Student: The target is a bacterial CAP domain-containing protein, with this sequence: MAQQTHDLINVYRLSQELPALTFNNDVANVALEHSRNMAAGRVPFSHDGFDQRMSTLAKKIKFNTAAENVAFNQGYQDPAAIAVEGWLMSTGHLANITSDFDVTGIGVATNEKKGYYFTQIFVKTN

The starting nanobody is: EVQLVESGGGLVQPGGSLTLSCAASGFTLSSDLLAWYRQAPGKKRELVAGITTDGVALYMDSVKGRFTISRDNAKNSVYLQMNSLRAEDTAVYYCAAFESVYYNKGDTKTYWGQGTLVTVSS

The predicted pose of the binder on its target:
Amino acid sequence: MAQQTHDLINVYRLSQELPALTFNNDVANVALEHSRNMAAGRVPFSHDGFDQRMSTLAKKIKFNTAAENVAFNQGYQDPAAIAVEGWLMSTGHLANITSDFDVTGIGVATNEKKGYYFTQIFVKTN
Amino acid sequence: EVQLVESGGGLVQPGGSLTLSCAASGFTLSSDLLAWYRQAPGKKRELVAGITTDGVALYMDSVKGRFTISRDNAKNSVYLQMNSLRAEDTAVYYCAAFESVYYNKGDTKTYWGQGTLVTVSS
């Protein structure tokens, strides 16, 4: 599901004449931990803990800037398409998707009710 | 020689339907992301729909519920079924293919077709 979401983000970036983002496992693992925490109810559906996620990530890669998008949906046939469509219709989420980043990672987690939590982290590497 | 060739454009009345096709030669589409884009006169090229290697489709809001993207890897082709056409759908439609960008720090190749004109007019 993370690959589907990543690929759909790059389909959109190509339409804007922007370079494709490169998927990075270290970024994705940080994003996945946040999605798991939201799905388990350990943190609310939010950007809570973003500064700590960036601190964790900085131990693995060097970057100048970062951004984060989160999504939740339940009861859809294609949860990744719903997440991306929702982000593209939101001014703030769209701004992150179309900004000058080069590396991204996506983590997707589910809860017991088949709710899907998405976290996408974008970075601009040095 | 690598090519993408669109077909199926034409003149249609509002409310009508068209099916666009795009066939690849010289390479295999099965591992590529596929998309349809359009460019109306005097406008910037815009995304219409995209589809992942495993068939998950993204639609722009202006076409969702009216257009359907699909892929047929055995025929090395991508399609756009356009229903309930409107005057604002008039454009040159392009198909595109590119690889998923994972763990690759080099440039990925993007292929574009030459376009097929769709005119929706009463």

All structures and outcomes here come from computer prediction, with nothing measured in an assay.

Will the target be bound less tightly after the binder mutation L33->K?

Tutor: Yes, far less tightly, the model predicts. L33 in CDR1 rests against target D7 and V11, and with lysine there the binder cannot be placed reliably. Burying a charge beside that valine is probably costly.

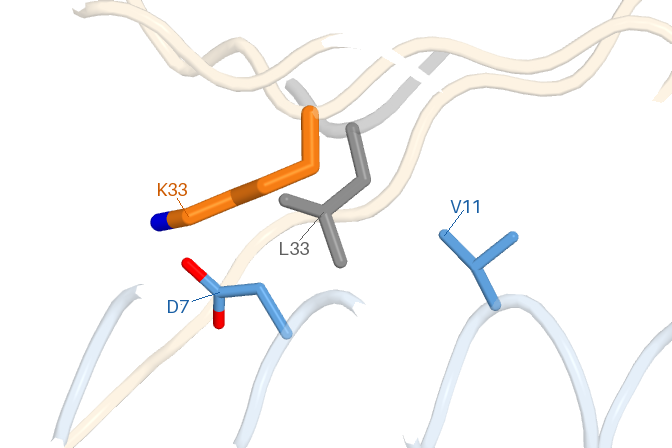
L33->K beside target D7 and V11, with the old side chain gray, the new one orange and target residues blue. These views use one predicted model apiece and draw its polar contacts as dashes; only those that persist from model to model count as bonds in the text.

Student: Is combining T52->I, D54->S, F98->Y and V101->P neutral for binding?

Tutor: No, it's predicted to be detrimental. In CDR2, I52 adds target Q4 and D7 to its contacts, but S54 loses the hydrogen bond to Q4. In CDR3, Y98 lets go of target V11, and P101 gives up backbone hydrogen bonds to target H6 and F23. No single mutation can be blamed.

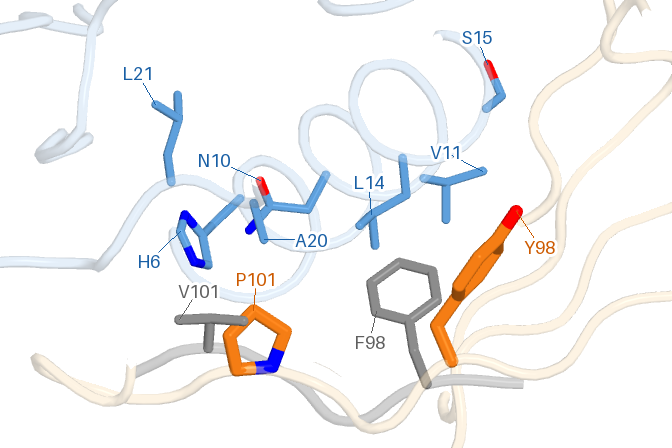
V101->P and F98->Y, with target residues including H6, V11, L14 and A20.

Student: Tell me whether the Y102->I design gains or loses affinity.

Tutor: It loses predicted affinity. Y102 in CDR3 lies against target Q3, H6 and F23, whereas isoleucine reaches only Q3. Binder S100 also loses its hydrogen bond to target D7. This patch seems to suit a broad ring.

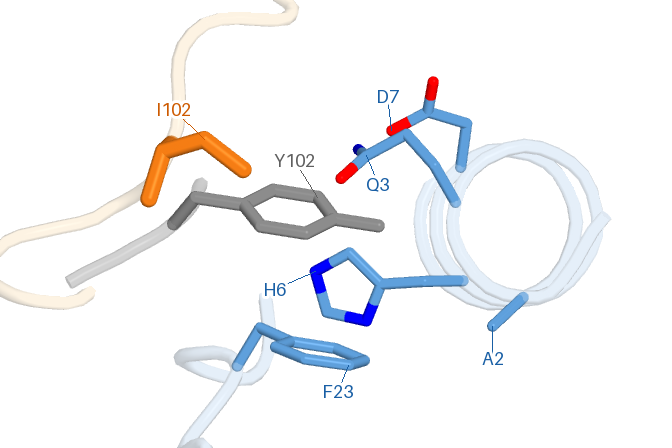
Y102->I near target Q3, H6, D7 and F23.

Student: Could T52->Y, V56->H, F98->I and T110->M cost the binder some of its grip?

Tutor: Yes, the modelled grip loosens greatly, and no dependable binding arrangement emerges. In the parent sequence, T52 and V56 cover target L8, Q4 and D78, while F98 covers V11 and L14, which T110 only grazes. Crowding in CDR2 or losing the F98 ring could be responsible.

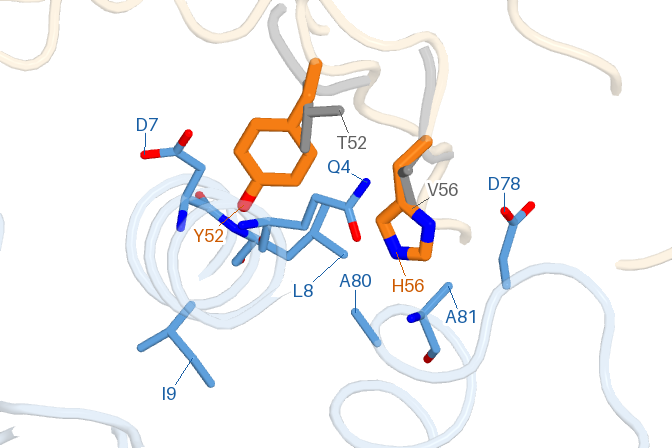
V56->H and T52->Y laid onto the parent's pose, near target Q4, L8 and D78.

Student: What is the expected binding outcome of A35->Y, D54->Y, Y59->R and S100->H?

Tutor: Probably much diminished binding, with the binder's placement uncertain. The D54 and S100 side chains, which hydrogen-bond to target Q4 and D7, are gone, and tyrosine may not fit where A35 skims target V11. Y59 holds target E85 through its backbone, so that mutation is harder to read.

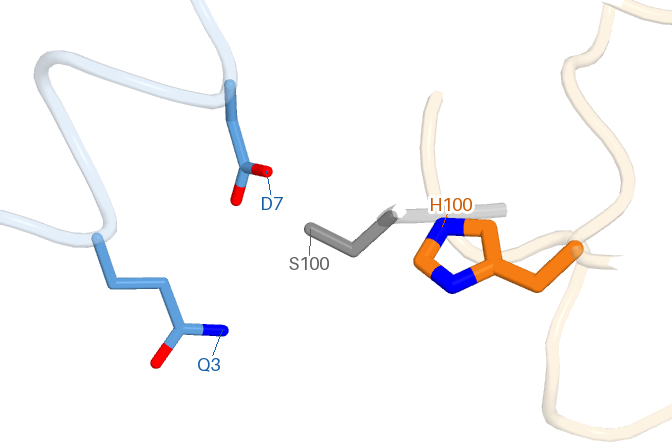
S100->H laid onto the parent's pose, near target Q3 and D7.

Student: Is the V101->N design a weaker or stronger partner for the target?

Tutor: Stronger, it appears from the prediction. V101 touches target A20 and T22 and bonds through its backbone to H6 and F23. Asparagine instead hydrogen-bonds to target H6, N10 and the backbone of L21, so its amide seems to suit these polar groups. This design becomes the parent sequence.

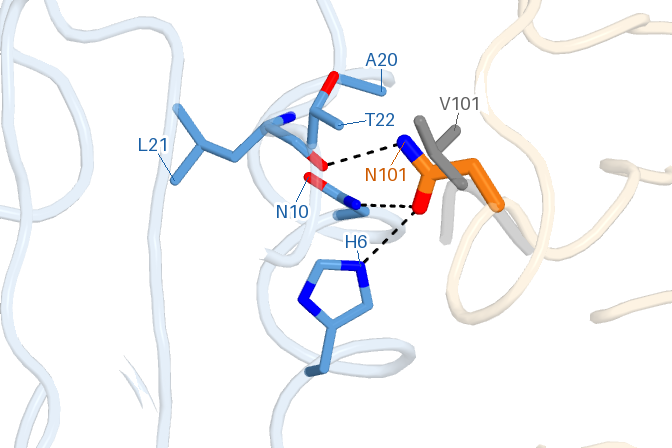
V101->N among target H6, N10, A20, L21 and T22.

Student: Will the target be bound less tightly after V56->W?

Tutor: Yes, much less tightly in the model. Tryptophan keeps this CDR2 position's contacts with target Q4 and D78 and adds Q77 and P79. The contacts don't explain the loss, though the ring may be too bulky beside that target loop.

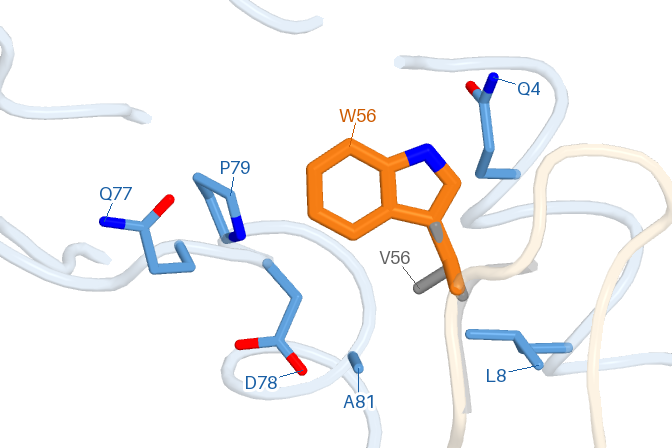
V56->W beside target Q4, Q77, D78 and P79.

Student: Are A35->V, G50->Y, D54->H and A57->N together a neutral change?

Tutor: No, they're predicted to be highly detrimental. V35 and Y50 meet target V11 and L8, and N57 only brushes D78. But H54 loses the bond to target Q4, binder T52 leaves target L8, and framework L47 leaves target Y12 and S15. Binder D61 also nears the like-charged target E85. The added bulk may shift the whole binding face.

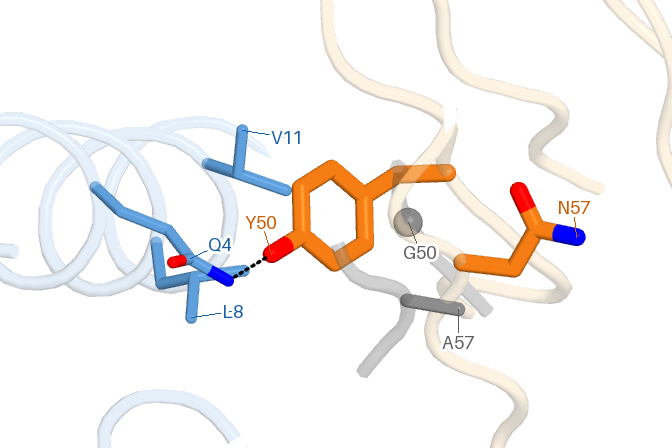
G50->Y and A57->N, with target Q4, L8 and V11.

Student: Tell me whether the design with T52->I, L58->I, N101->P and N104->R gains or loses affinity.

Tutor: It gains predicted affinity, and all four mutations enter the parent sequence. I52 spreads from target L8 to Q4 and D7, while I58 trades target L88 for A81 and keeps L8, V84 and E85. P101 gives up asparagine's hydrogen bonds and rests on target A20, as binder Y102 gains a backbone bond with target F23. R104 only skims target T22. Better hydrophobic packing may contribute, but I52 and P101 also occur in an earlier losing design, so context seems to matter.

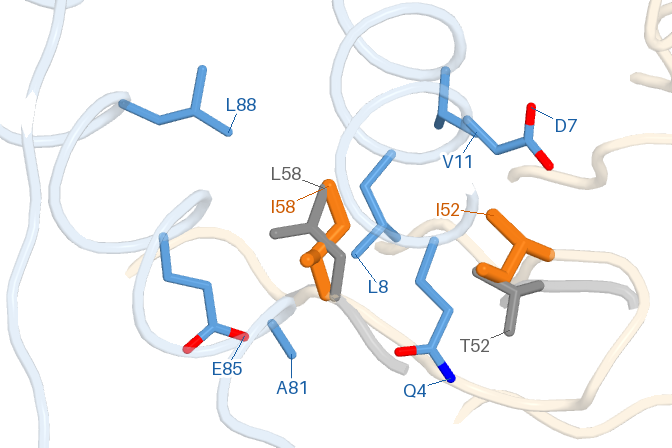
L58->I and T52->I, with target residues including Q4, D7, L8, A81 and L88.

Student: Could A57->T, I58->L, Y103->L and R104->K cost the binder some grip?

Tutor: Yes, the computed grip loosens sharply. L58 regains target L88 but loses L8 and A81, and binder K105 leaves target T22. The other mutated positions keep their partners. That casts suspicion on position 58 without isolating it.

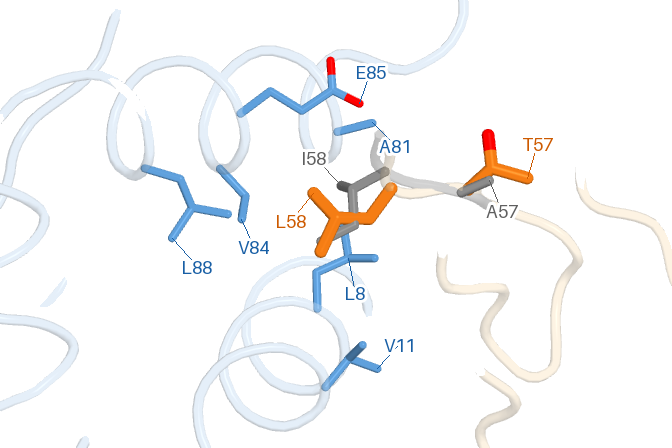
I58->L and A57->T near target L8, A81, V84, E85 and L88.

Student: What is the expected outcome of V56->M, I58->P, R104->Q and T108->D?

Tutor: Probably far weaker binding, and the model settles on no trustworthy complex. Proline may distort the strand that presents I58 to target L8 and V84, while aspartate puts a charge where T108 meets the hydrophobic target L14. The mutations near target D78 and T22 could also contribute.

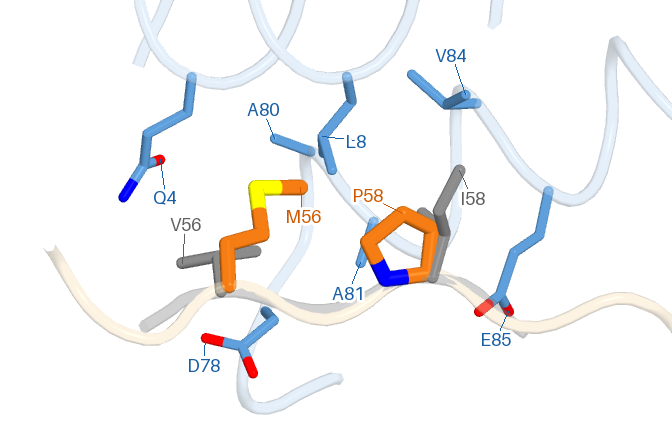
I58->P and V56->M laid onto the parent's pose, near target L8, D78, A81 and V84.

Student: Does F98->Y alone make a weaker or stronger partner?

Tutor: Apparently neither, going by the prediction. Either ring lies against target L14, so the hydroxyl seems tolerated, although binder K105 loses touch with target T22. The parent sequence keeps F98.

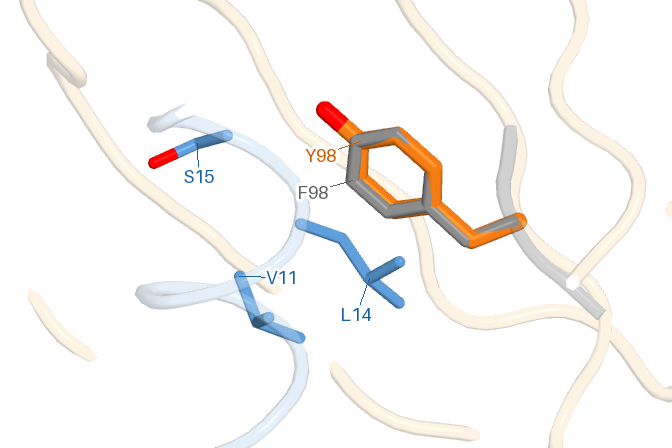
F98->Y beside target V11, L14 and S15.

Student: Will the target be bound less tightly after I58->L, F98->Y, R104->K and T108->V?

Tutor: Yes, the predicted loss is large. Y98 and V108 still meet target L14, and K104 stays marginal at T22, but L58 again loses target L8 and A81. Isoleucine looks the better shape here, though both designs that restore leucine also carry R104->K.

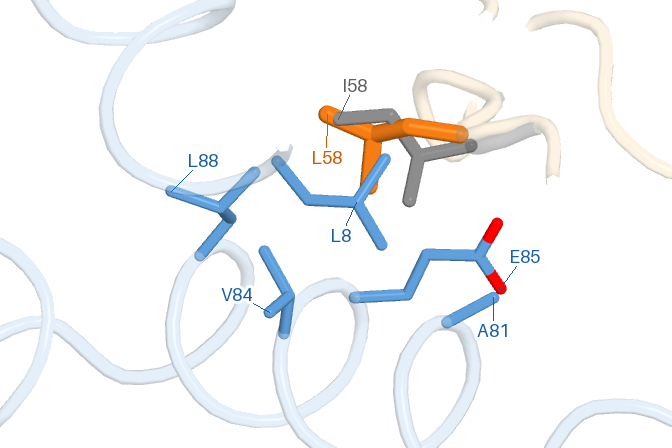
I58->L among target L8, A81, V84, E85 and L88.

Student: Is Y102->N neutral as far as binding goes?

Tutor: No, it's computed to be very detrimental. Tyrosine's packing against target Q3, H6 and F23 disappears, along with its backbone bond to F23. Asparagine is probably too small and polar to hold the loop there.

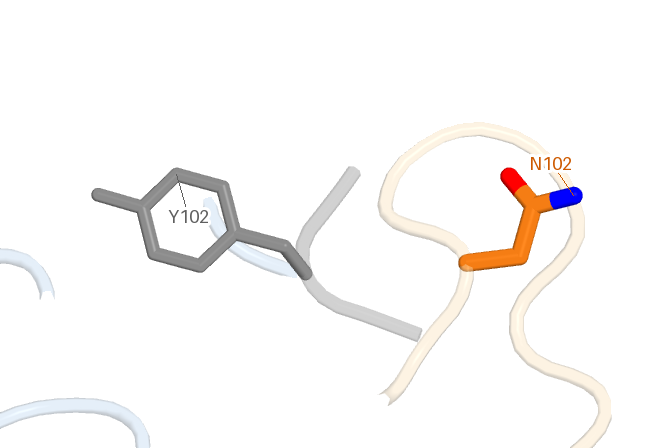
Y102->N, with the old binder laid onto the new pose and no target residue close enough to draw.

Student: Tell me whether the D32->Y design gains or loses affinity.

Tutor: It gains affinity in the model and becomes the parent sequence. Neither residue at this CDR1 position makes lasting contact with the target, so the contacts offer no explanation. An indirect effect on loop shape or charge is possible.

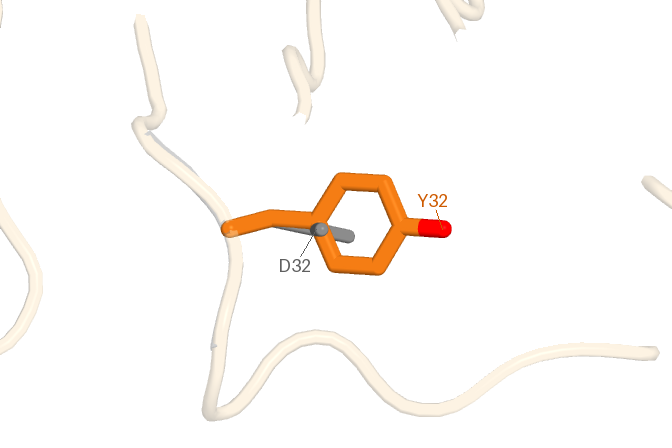
D32->Y, with no target residue near enough to show.

Student: Could Y102->D cost the binder some of its grip?

Tutor: Yes, the predicted grip loosens. Aspartate keeps none of tyrosine's contacts with target Q3, H6 and F23, and binder S100 loses its bond to target D7. As with isoleucine and asparagine, the missing ring is the likely cause.

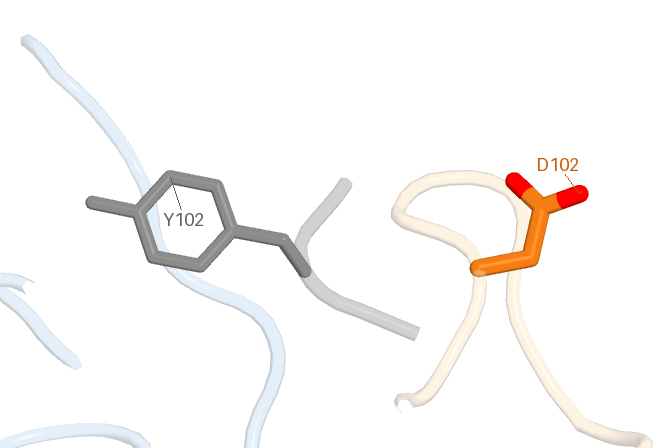
Y102->D, with the old binder laid onto the new pose and no target residue within drawing range.

Student: What binding outcome is expected from G50->Y, Y59->K, S100->K and R104->N?

Tutor: Probably greatly diminished binding, with no reliable placement of the binder. G50 sits near target V11, where tyrosine may lack room, and K100 replaces the serine that bonds to target D7. Their effects can't be separated from those of the mutations near target E85 and T22.

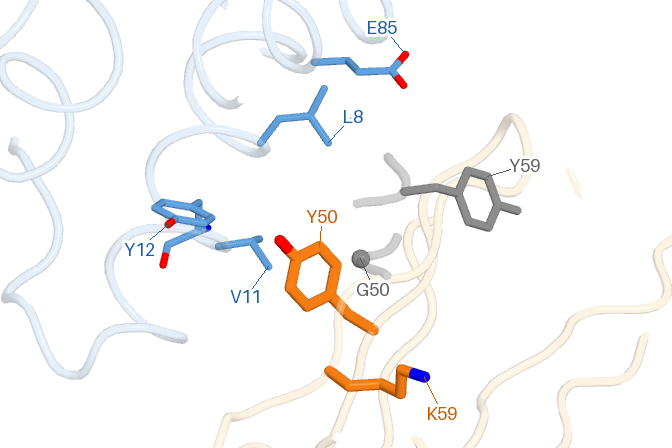
G50->Y and Y59->K, with target L8, V11, Y12 and E85.

Student: Is the S100->N design a weaker or stronger partner?

Tutor: Apparently neither, as modelled. Asparagine preserves the hydrogen bond to target D7, which may be what matters here, although binder T108 slips off target L14. The parent sequence keeps S100.

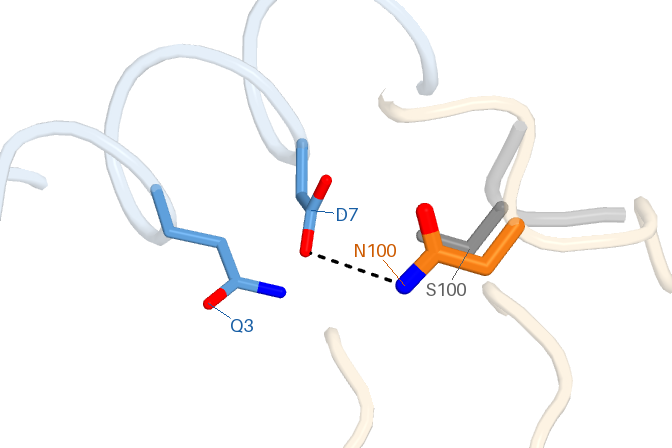
S100->N beside target Q3 and D7.

Student: Which design comes out best overall?

Tutor: The one carrying D32->Y, T52->I, L58->I, V101->P and N104->R. It is predicted to bind far better than the start, with a confidently modelled interface. Its sequence is: EVQLVESGGGLVQPGGSLTLSCAASGFTLSSYLLAWYRQAPGKKRELVAGIITDGVAIYMDSVKGRFTISRDNAKNSVYLQMNSLRAEDTAVYYCAAFESPYYRKGDTKTYWGQGTLVTVSS

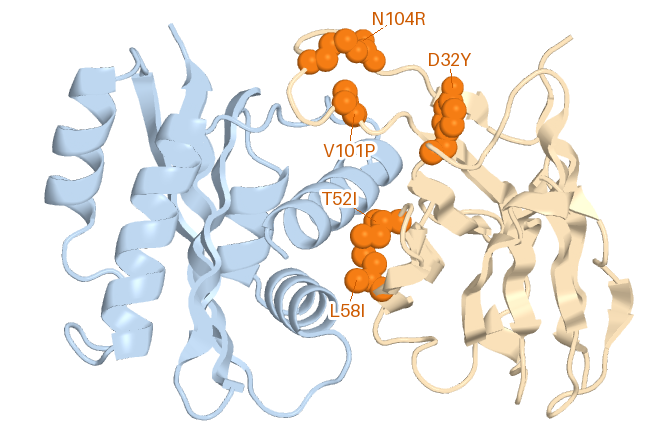
The whole final complex, with the target pale blue, the binder pale orange and side chains that differ from the start as orange spheres.

Student: What does this target want from a binder?

Tutor: The predictions favor hydrophobic cover along the target helix from Q4 to S15, supplied by binder L33, L47, I52, M60 and either phenylalanine or tyrosine at 98. Binder I58 bridges target L8 and the helix bearing A81, though the evidence for both isoleucines comes from combined mutations. The clearest preference is for tyrosine at binder 102, against target Q3, H6 and F23.

Around that core, the favored designs keep polar links: binder D54 to target Q4, serine or asparagine at 100 to target D7, and binder K64 and the Y59 backbone to target E85. Binder 101 is more flexible, with asparagine and proline each appearing in an improved design, and tyrosine is preferred to aspartate at 32.

The predictions argue against lysine at binder 33, tryptophan at 56 and losing the ring at 102. Less certainly, they also argue against bulk at 50, and against proline or a return to leucine at 58.